A nanobody against an Xcc1710-like domain

A glutamate lies between a cysteine and a valine on one strand of the Xcc1710-like domain-containing protein from Pseudomonadota, a charged residue in otherwise largely nonpolar company. This protein was the target for a series of nanobody mutants, each compared with its parent, the best design up to that point. All structures and binding outcomes here were computed, and none was measured.

Target sequence: MKLTDDGITGANLVHSYARGQVRVAGEVIRGSCLISRDRLVRAWRPRSIAQLTEEDFEAVLALEPEIVVLGSGADQQFPDSRLLATLMSRGIGCEVMETGAACRTYNVLVSEDRRVVAALLLEDDEES

Starting nanobody sequence: QVQLVESGGGLVQAGGSLRLSCAASGFISRIYLMRWYRQAPGKEREWVAAIGVLVGGTYYADSVKGRFTISRDNAKNTVYLQMNSLKPEDTAVYYCNVKAYLSRRGSADYWGQGTQVTVSA

Structure prediction before any mutation:
């Protein structure tokens, strides 16, 4: 599943998204991650909205975003508003959506040369 | 040139309510964040509330959570702040803020001139 052929050279673009994984720049990541134009954090700690902490957002802030696109998993789920208040008070935009939409939104914004971070929650398979 | 204009401030007794409005005089493209701030005499300007543009999620400072409600009218680029159960410590000049991306790298930051809210004991 290809999202772009002639994307920005050296930019991290999401090439595909599926349950529990994402393909970025030819690499498959099986777990939550942070993606920006030139940085890739492969082991972002939280696996769901319920697990998010202030420390998890410090990792996001370290990437110096102007806007964060938070992919909350298969469905849109909002985190505790205190966790997002730090971003909002610093003038950093944050939009929460299901992870597939977050990948598509991230690709558009980074292709427009925006300082965007995709913070993607990729849950493990649920028990059957 | 786009200007933000706040309205709805005034004098109210503690426990009362006010609704603030913030309207832009023209079109602002590529807005990504809309916020309310306030500044009390002798204090630094502090963030009060924010609303996201794509989904409309709302966020509040702890000091106003449960009493204030931020909302927007998408068609008019107007943002509102409903303030209930007002306290004397809510007395401040309230400012509207809008952030938007420019056509190249960078962002525009729009501020209104503020509207005074005074809550008497």
């Amino acid at each position: 599943m290809k999202l772009t052929d002639d994307g920005i050279t050296g930019a991290n673009l999401v090439h595909s998204y599926a349950r529990g994984q994402v393909r970025v720049a030819g690499e498959v990541i099986r777990g939550s991650c942070l993606i920006s134009r030139d940085r890739l954090v492969r082991a972002w700690r939280p696996r769901s909205i319920a697990q998010l902490t202030e420390e998890d957002f410090e990792a996001v802030l370290a990437l110096e975003p102007e806007i964060v696109v938070l992919g909350s998993g298969a469905d849109q789920q909002f985190p505790d508003s205190r966790l997002l208040a730090t971003l909002m008070s610093r003038g950093i935009g944050c939009e929460v959506m299901e992870t597939g939409a977050a990948c598509r939104t991230y690709n558009v914004l980074v292709s427009e040369d925006r300082r965007v971070v995709a913070a993607l929650l990729l849950e493990d398979d649920e028990e059957s | 040139q786009v200007q933000l204009v706040e309205s709805g401030g005034g004098l109210v007794q503690a426990g009362g309510s006010l609704r603030l409005s913030c309207a832009a005089s023209g079109f602002i493209s590529r807005i990504y964040l809309m916020r309310w701030y306030r500044q009390a005499p002798g204090k630094e300007r502090e963030w009060v509330a924010a609303i996201g543009v794509l989904v409309g999620g709302t966020y509040y400072a702890d000091s106003v959570k449960g009493r204030f409600t931020i909302s927007r009218d998408n068609a008019k680029n107007t943002v509102y702040l409903q303030m209930n159960s007002l306290k004397p410590e809510d007395t401040a000049v309230y400012y509207c803020n809008v952030k938007a991306y420019l056509s190249r790298r960078g962002s525009a930051d729009y501020w209104g001139q503020g509207t005074q809210v005074t809550v008497s004991a």

Residues are numbered sequentially along each chain, without an antibody numbering scheme. All mutations were in the nanobody.

The first mutant, G52R, put a long, charged side chain in place of a CDR2 glycine. The starting design had no reliable pose, so the glycine had no known partners. Predicted affinity was lower. The mutant had no reliable pose either, leaving no contacts to explain the loss.

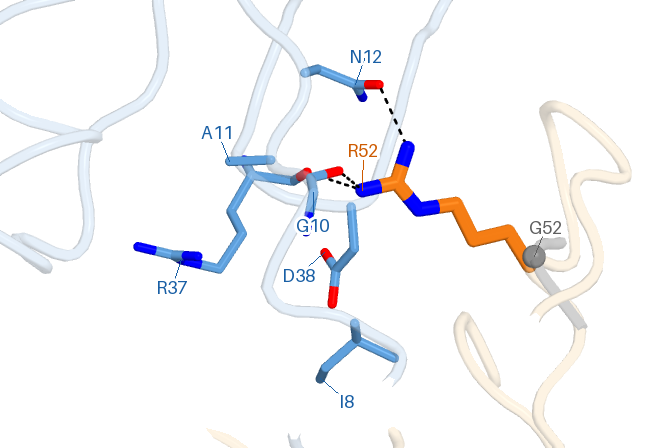
G52R near target N12, R37 and D38, with the old binder laid onto the new pose, the old side chain in gray, the new in orange and target residues in blue. Only one of the repeated predictions is pictured each time, with dashes for its possible hydrogen bonds; only those that persist from model to model count as bonds in the text.

R30G/L33I removed a charge from CDR1 and exchanged a leucine for its β-branched isomer, again at positions with no established contacts. Predicted binding was weaker. The placement remained uncertain, and neither mutation could be singled out.

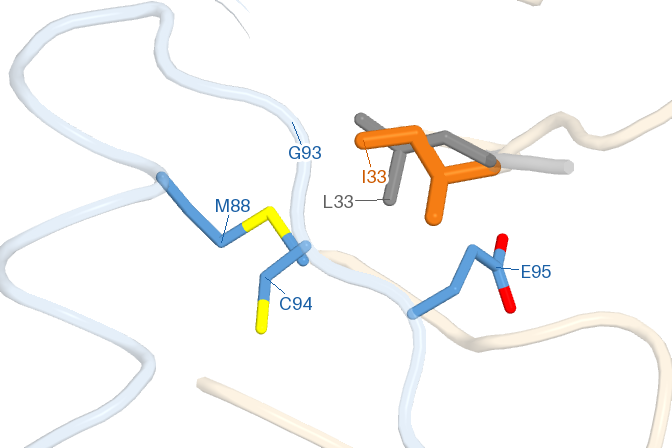
L33I beside target M88, G93, C94 and E95, with the old binder laid onto the new pose.

Y32W enlarged a CDR1 aromatic whose partners were likewise unknown. The mutation was predicted to be harmful. The larger ring brought no settled interface from which to read a reason.

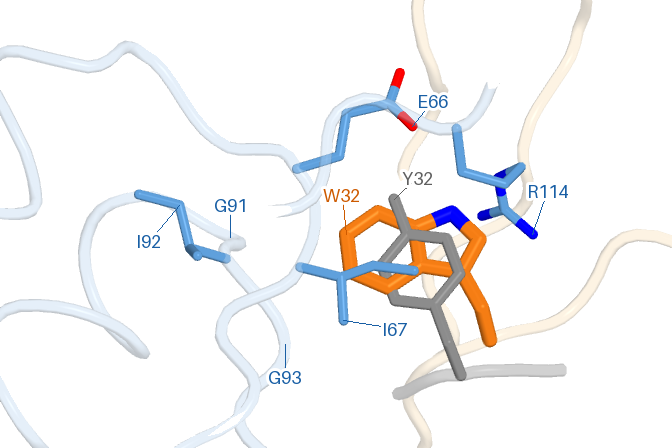
Y32W with target E66, I67, I92 and R114.

R105S/G106L changed two CDR3 residues, neither yet placed against the target. Predicted affinity was about the same. S105 only brushed target R115 and L106 grazed target E66, apparently too little to matter. The starting design remained the parent.

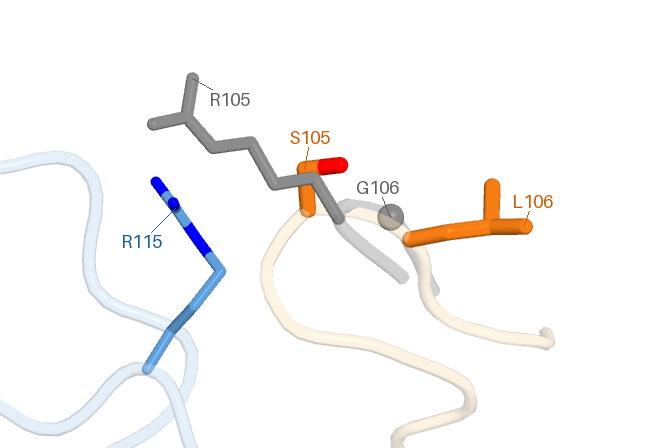
R105S/G106L near target R115, with the old binder laid onto the new pose.

Y32F/L33F removed the tyrosine hydroxyl and made the neighboring leucine aromatic, at CDR1 positions that still had no assigned contacts. Predicted binding was far stronger, and this mutant became the parent. In the pose that emerged, F32 rested against target R114, while F33 lay across target G93, C94 and E95. Glycine leaves a strand's backbone exposed to a flat ring, which may explain the fit of F33, although the comparison could not divide the credit between the mutations.

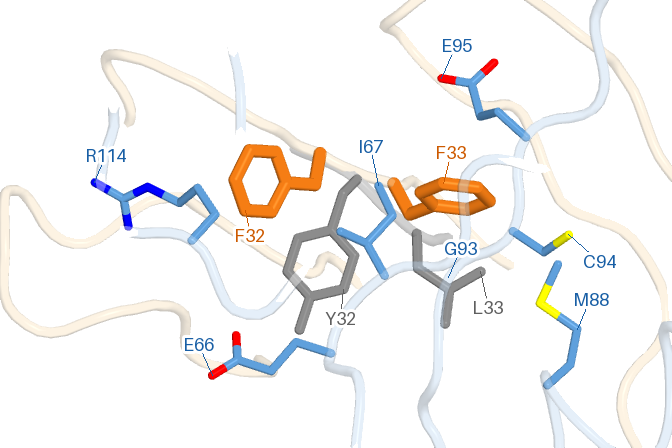
Y32F/L33F with target I67, M88, G93, C94, E95 and R114.

F32Y/G57L restored the hydroxyl to the ring lying against target R114 and added bulk to a CDR2 glycine that skimmed target E95. Predicted affinity was much lower, and the pose became unreliable. The hydroxyl may have been costly to bury, or the leucine may have crowded the strand; the pair did not distinguish these possibilities.

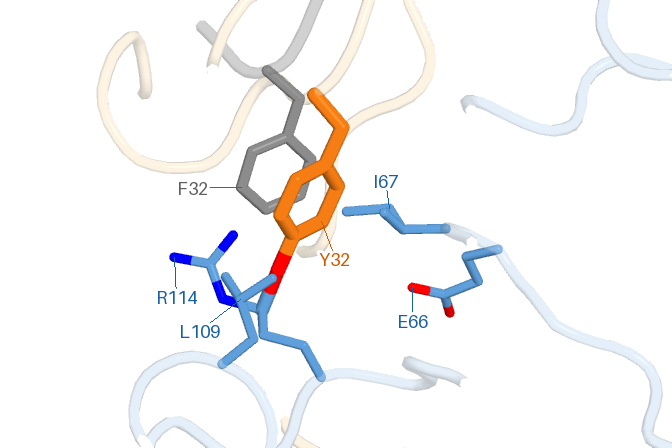
F32Y with target E66, I67, L109 and R114.

V55G stripped the side chain from a CDR2 residue that touched target M97 and made a backbone hydrogen bond to target E95. This was predicted to be very harmful, and no dependable pose survived. Glycine can make the same backbone bond, so the likelier causes were lost nonpolar contact with the methionine and a more flexible loop.

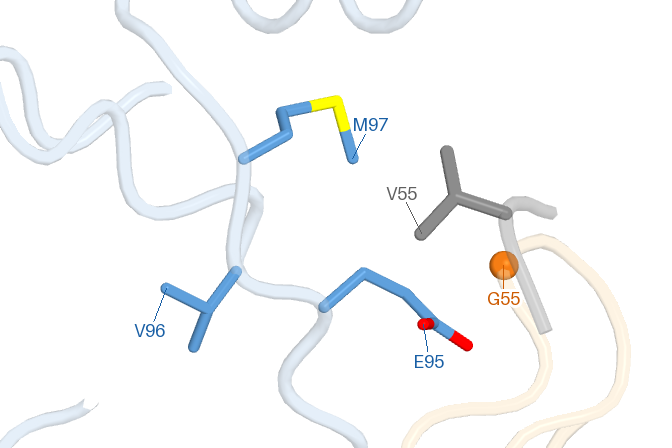
V55G beside target E95, V96 and M97.

G52M/S103I enlarged a glycine in light contact with target E95 and a CDR3 serine that had a backbone hydrogen bond to target R114. Predicted binding was far weaker, with no trustworthy placement. Since arginine had also fared poorly at position 52, a shortage of room there was plausible, but the isoleucine could have been responsible too.

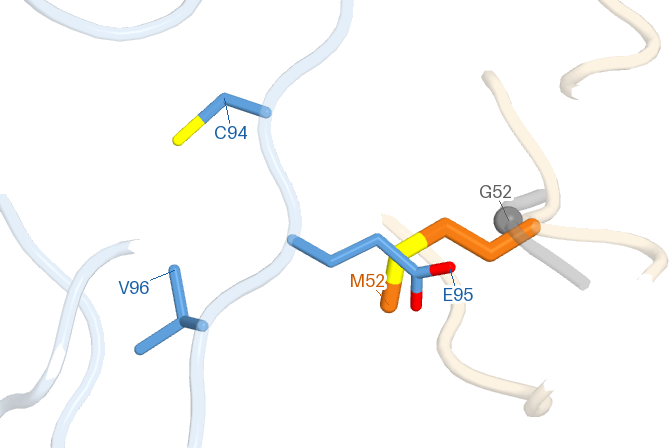
G52M near target C94, E95 and V96, with the mutant laid onto the parent's pose.

L54F altered a CDR2 leucine that leaned on target E95 and L109 and had a backbone hydrogen bond to E95. Predicted affinity was higher, and the mutation was carried forward. F54 kept those interactions and also reached target T105, suggesting that the ring better filled the space between strand and helix. Elsewhere, binder F33 gained contact with target I67, binder V55 settled against E95, and binder R35 formed a hydrogen bond to the backbone of target I92.

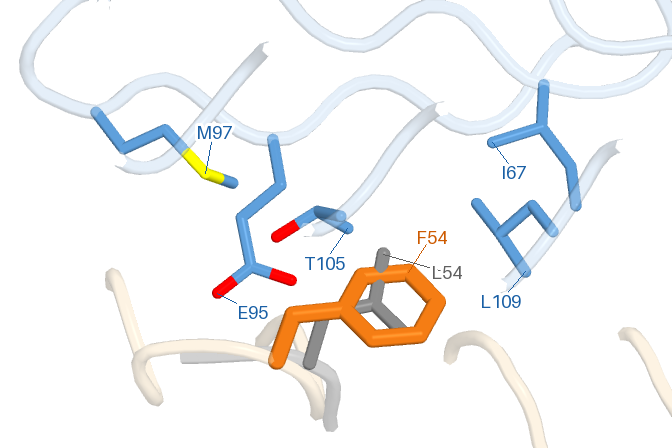
L54F among target I67, E95, M97, T105 and L109.

S103N exchanged one small polar residue for another at the site of a backbone hydrogen bond to target R114. Predicted binding was essentially unchanged, and the parent was kept. N103 made no lasting contact with the target, which suggested that this bond contributed little.

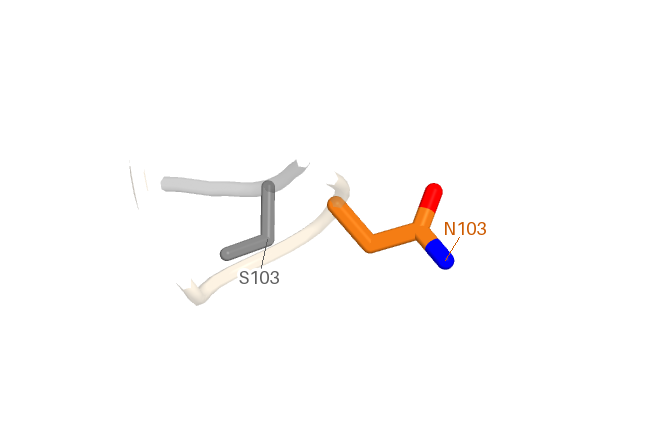
S103N, with no target residue close enough to be drawn.

A50L/V55F enlarged two CDR2 residues: the alanine touched target M88, and the valine lay against target E95 and M97, with a backbone hydrogen bond to E95. Predicted affinity was much lower. The model no longer placed the nanobody with any certainty. Both positions were already in contact and either might have been overfilled, though neither mutation was tried alone.

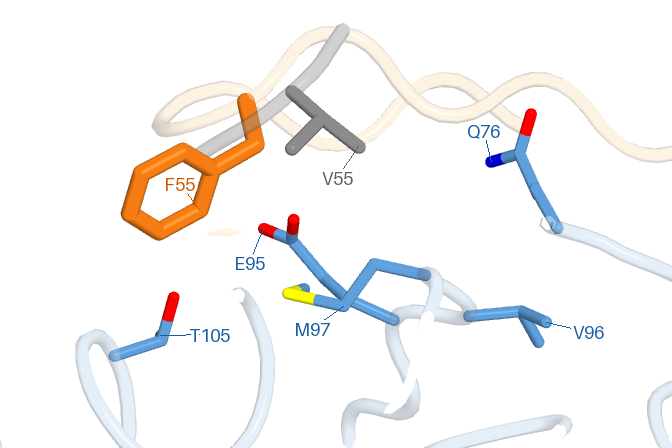
V55F with target Q76, E95, V96, M97 and T105.

G106S added a small side chain to a CDR3 glycine that had a backbone hydrogen bond to target R114. The mutation was predicted to be harmless but brought no gain, so the parent stood. S106 made only glancing contact with target E66 and R114, consistent with a tolerant position at the rim.

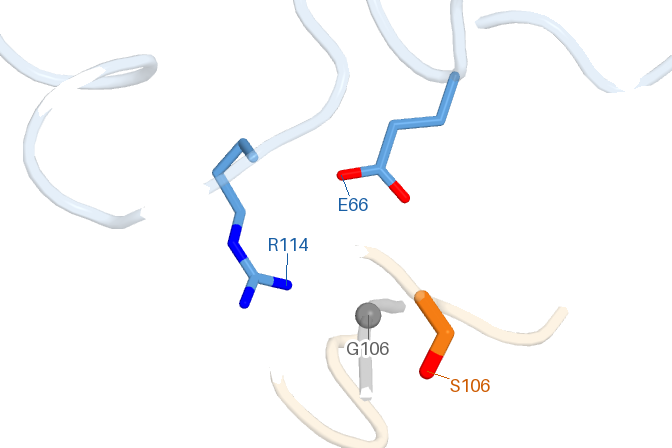
G106S near target E66 and R114.

R35N shortened the CDR1 residue that hydrogen-bonded to the backbone of target I92. Predicted binding was weaker. N35 only grazed target M88, and although binder F33 gained contact with M88, it lost target I67. Binder F32 also parted from target L109, and binder W47 from target L84. Asparagine was probably too short to replace the arginine's bond, and the surrounding packing seemed to shift as a result.

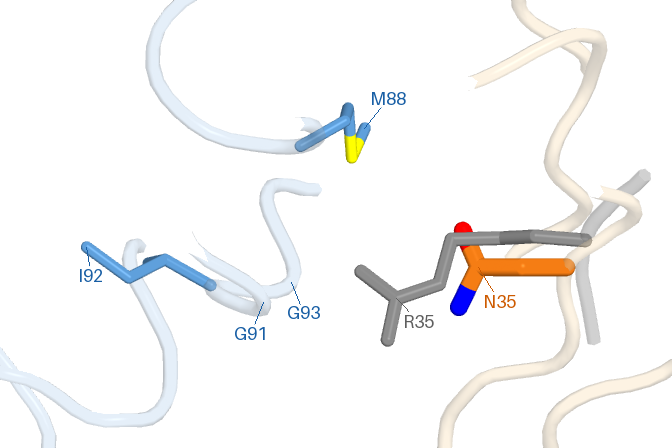
R35N with target M88, G91, I92 and G93.

F33T put a small polar residue in place of the ring covering target I67, G93, C94 and E95. It was predicted to be severely harmful, and the pose was no longer credible. Threonine presumably could not span that surface. With the uncertain poses of the earlier leucine and isoleucine designs, this pointed to a need for a broad, flat side chain.

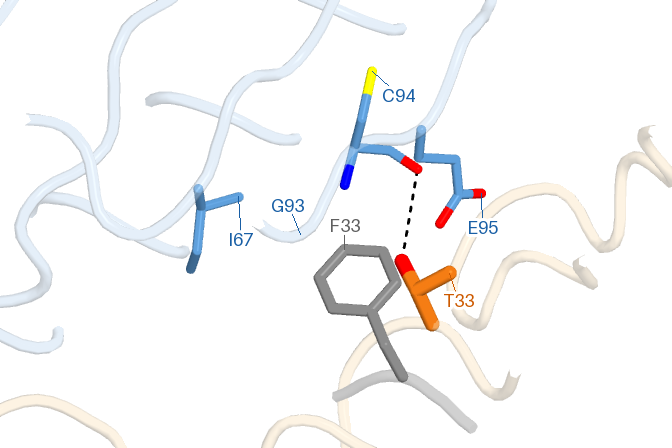
F33T against target I67, G93, C94 and E95.

R35N/G106S combined two earlier mutations, replacing the arginine bonded to the backbone of target I92 and the glycine bonded to target R114. Predicted affinity was higher, and the double mutant became the parent. N35 just reached target M88, and S106 brushed target E66. Binder F33 traded target I67 for M88, while binder F54 picked up I67. Binder F32 lost target L109 and R114, and binder R30 came near the like charge of R114. Repacking of the rings may have helped, but the contacts did not explain why two mutations that were harmful and neutral in separate predictions were favorable together.

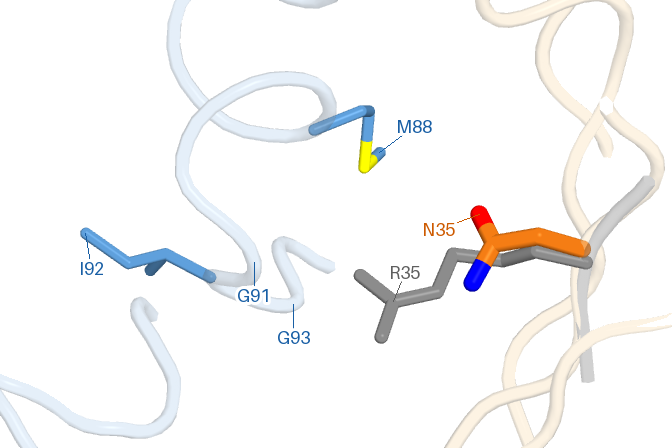
R35N, from the double mutant, with target M88, G91, I92 and G93.

This was the best design overall. It carried Y32F/L33F/R35N/L54F/G106S, had a confidently modelled interface, and was predicted to bind far more strongly than the starting nanobody.

Final nanobody sequence: QVQLVESGGGLVQAGGSLRLSCAASGFISRIFFMNWYRQAPGKEREWVAAIGVFVGGTYYADSVKGRFTISRDNAKNTVYLQMNSLKPEDTAVYYCNVKAYLSRRSSADYWGQGTQVTVSA

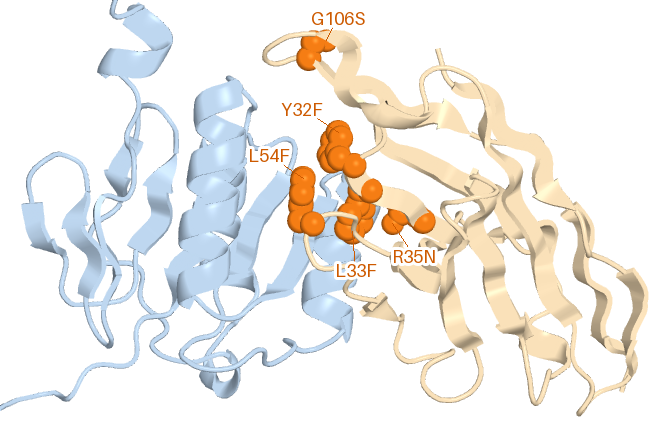
The final complex, with the target in pale blue, the binder in pale orange and side chains that differ from the start as orange spheres.

The predictions favored a binder built around the target strand from G93 to M97. Target E95 was held by backbone hydrogen bonds along binder residues 53 to 57, with aromatic rings around it: binder F33 over target M88, G93 and C94, binder F54 against target I67, T105 and L109, and binder Y59 against target F78, L84 and V96. Binder F32 also met I67, and a compact valine at 55 suited target M97. Farther out, framework Y37 and W47 met the helix bearing target M88, and binder R104 and R105 formed salt bridges with target D113, although these contacts were not individually tested.

The clearest preferences were for phenylalanine at binder positions 33 and 54 and valine at 55. The predictions argued against shrinking 33 or 55 and, less certainly because most such mutations came in pairs, against adding bulk at 50, 52, 55 or 57 or a hydroxyl at 32. Positions 103 and 106 tolerated small polar residues, and asparagine at 35 was favored only alongside serine at 106.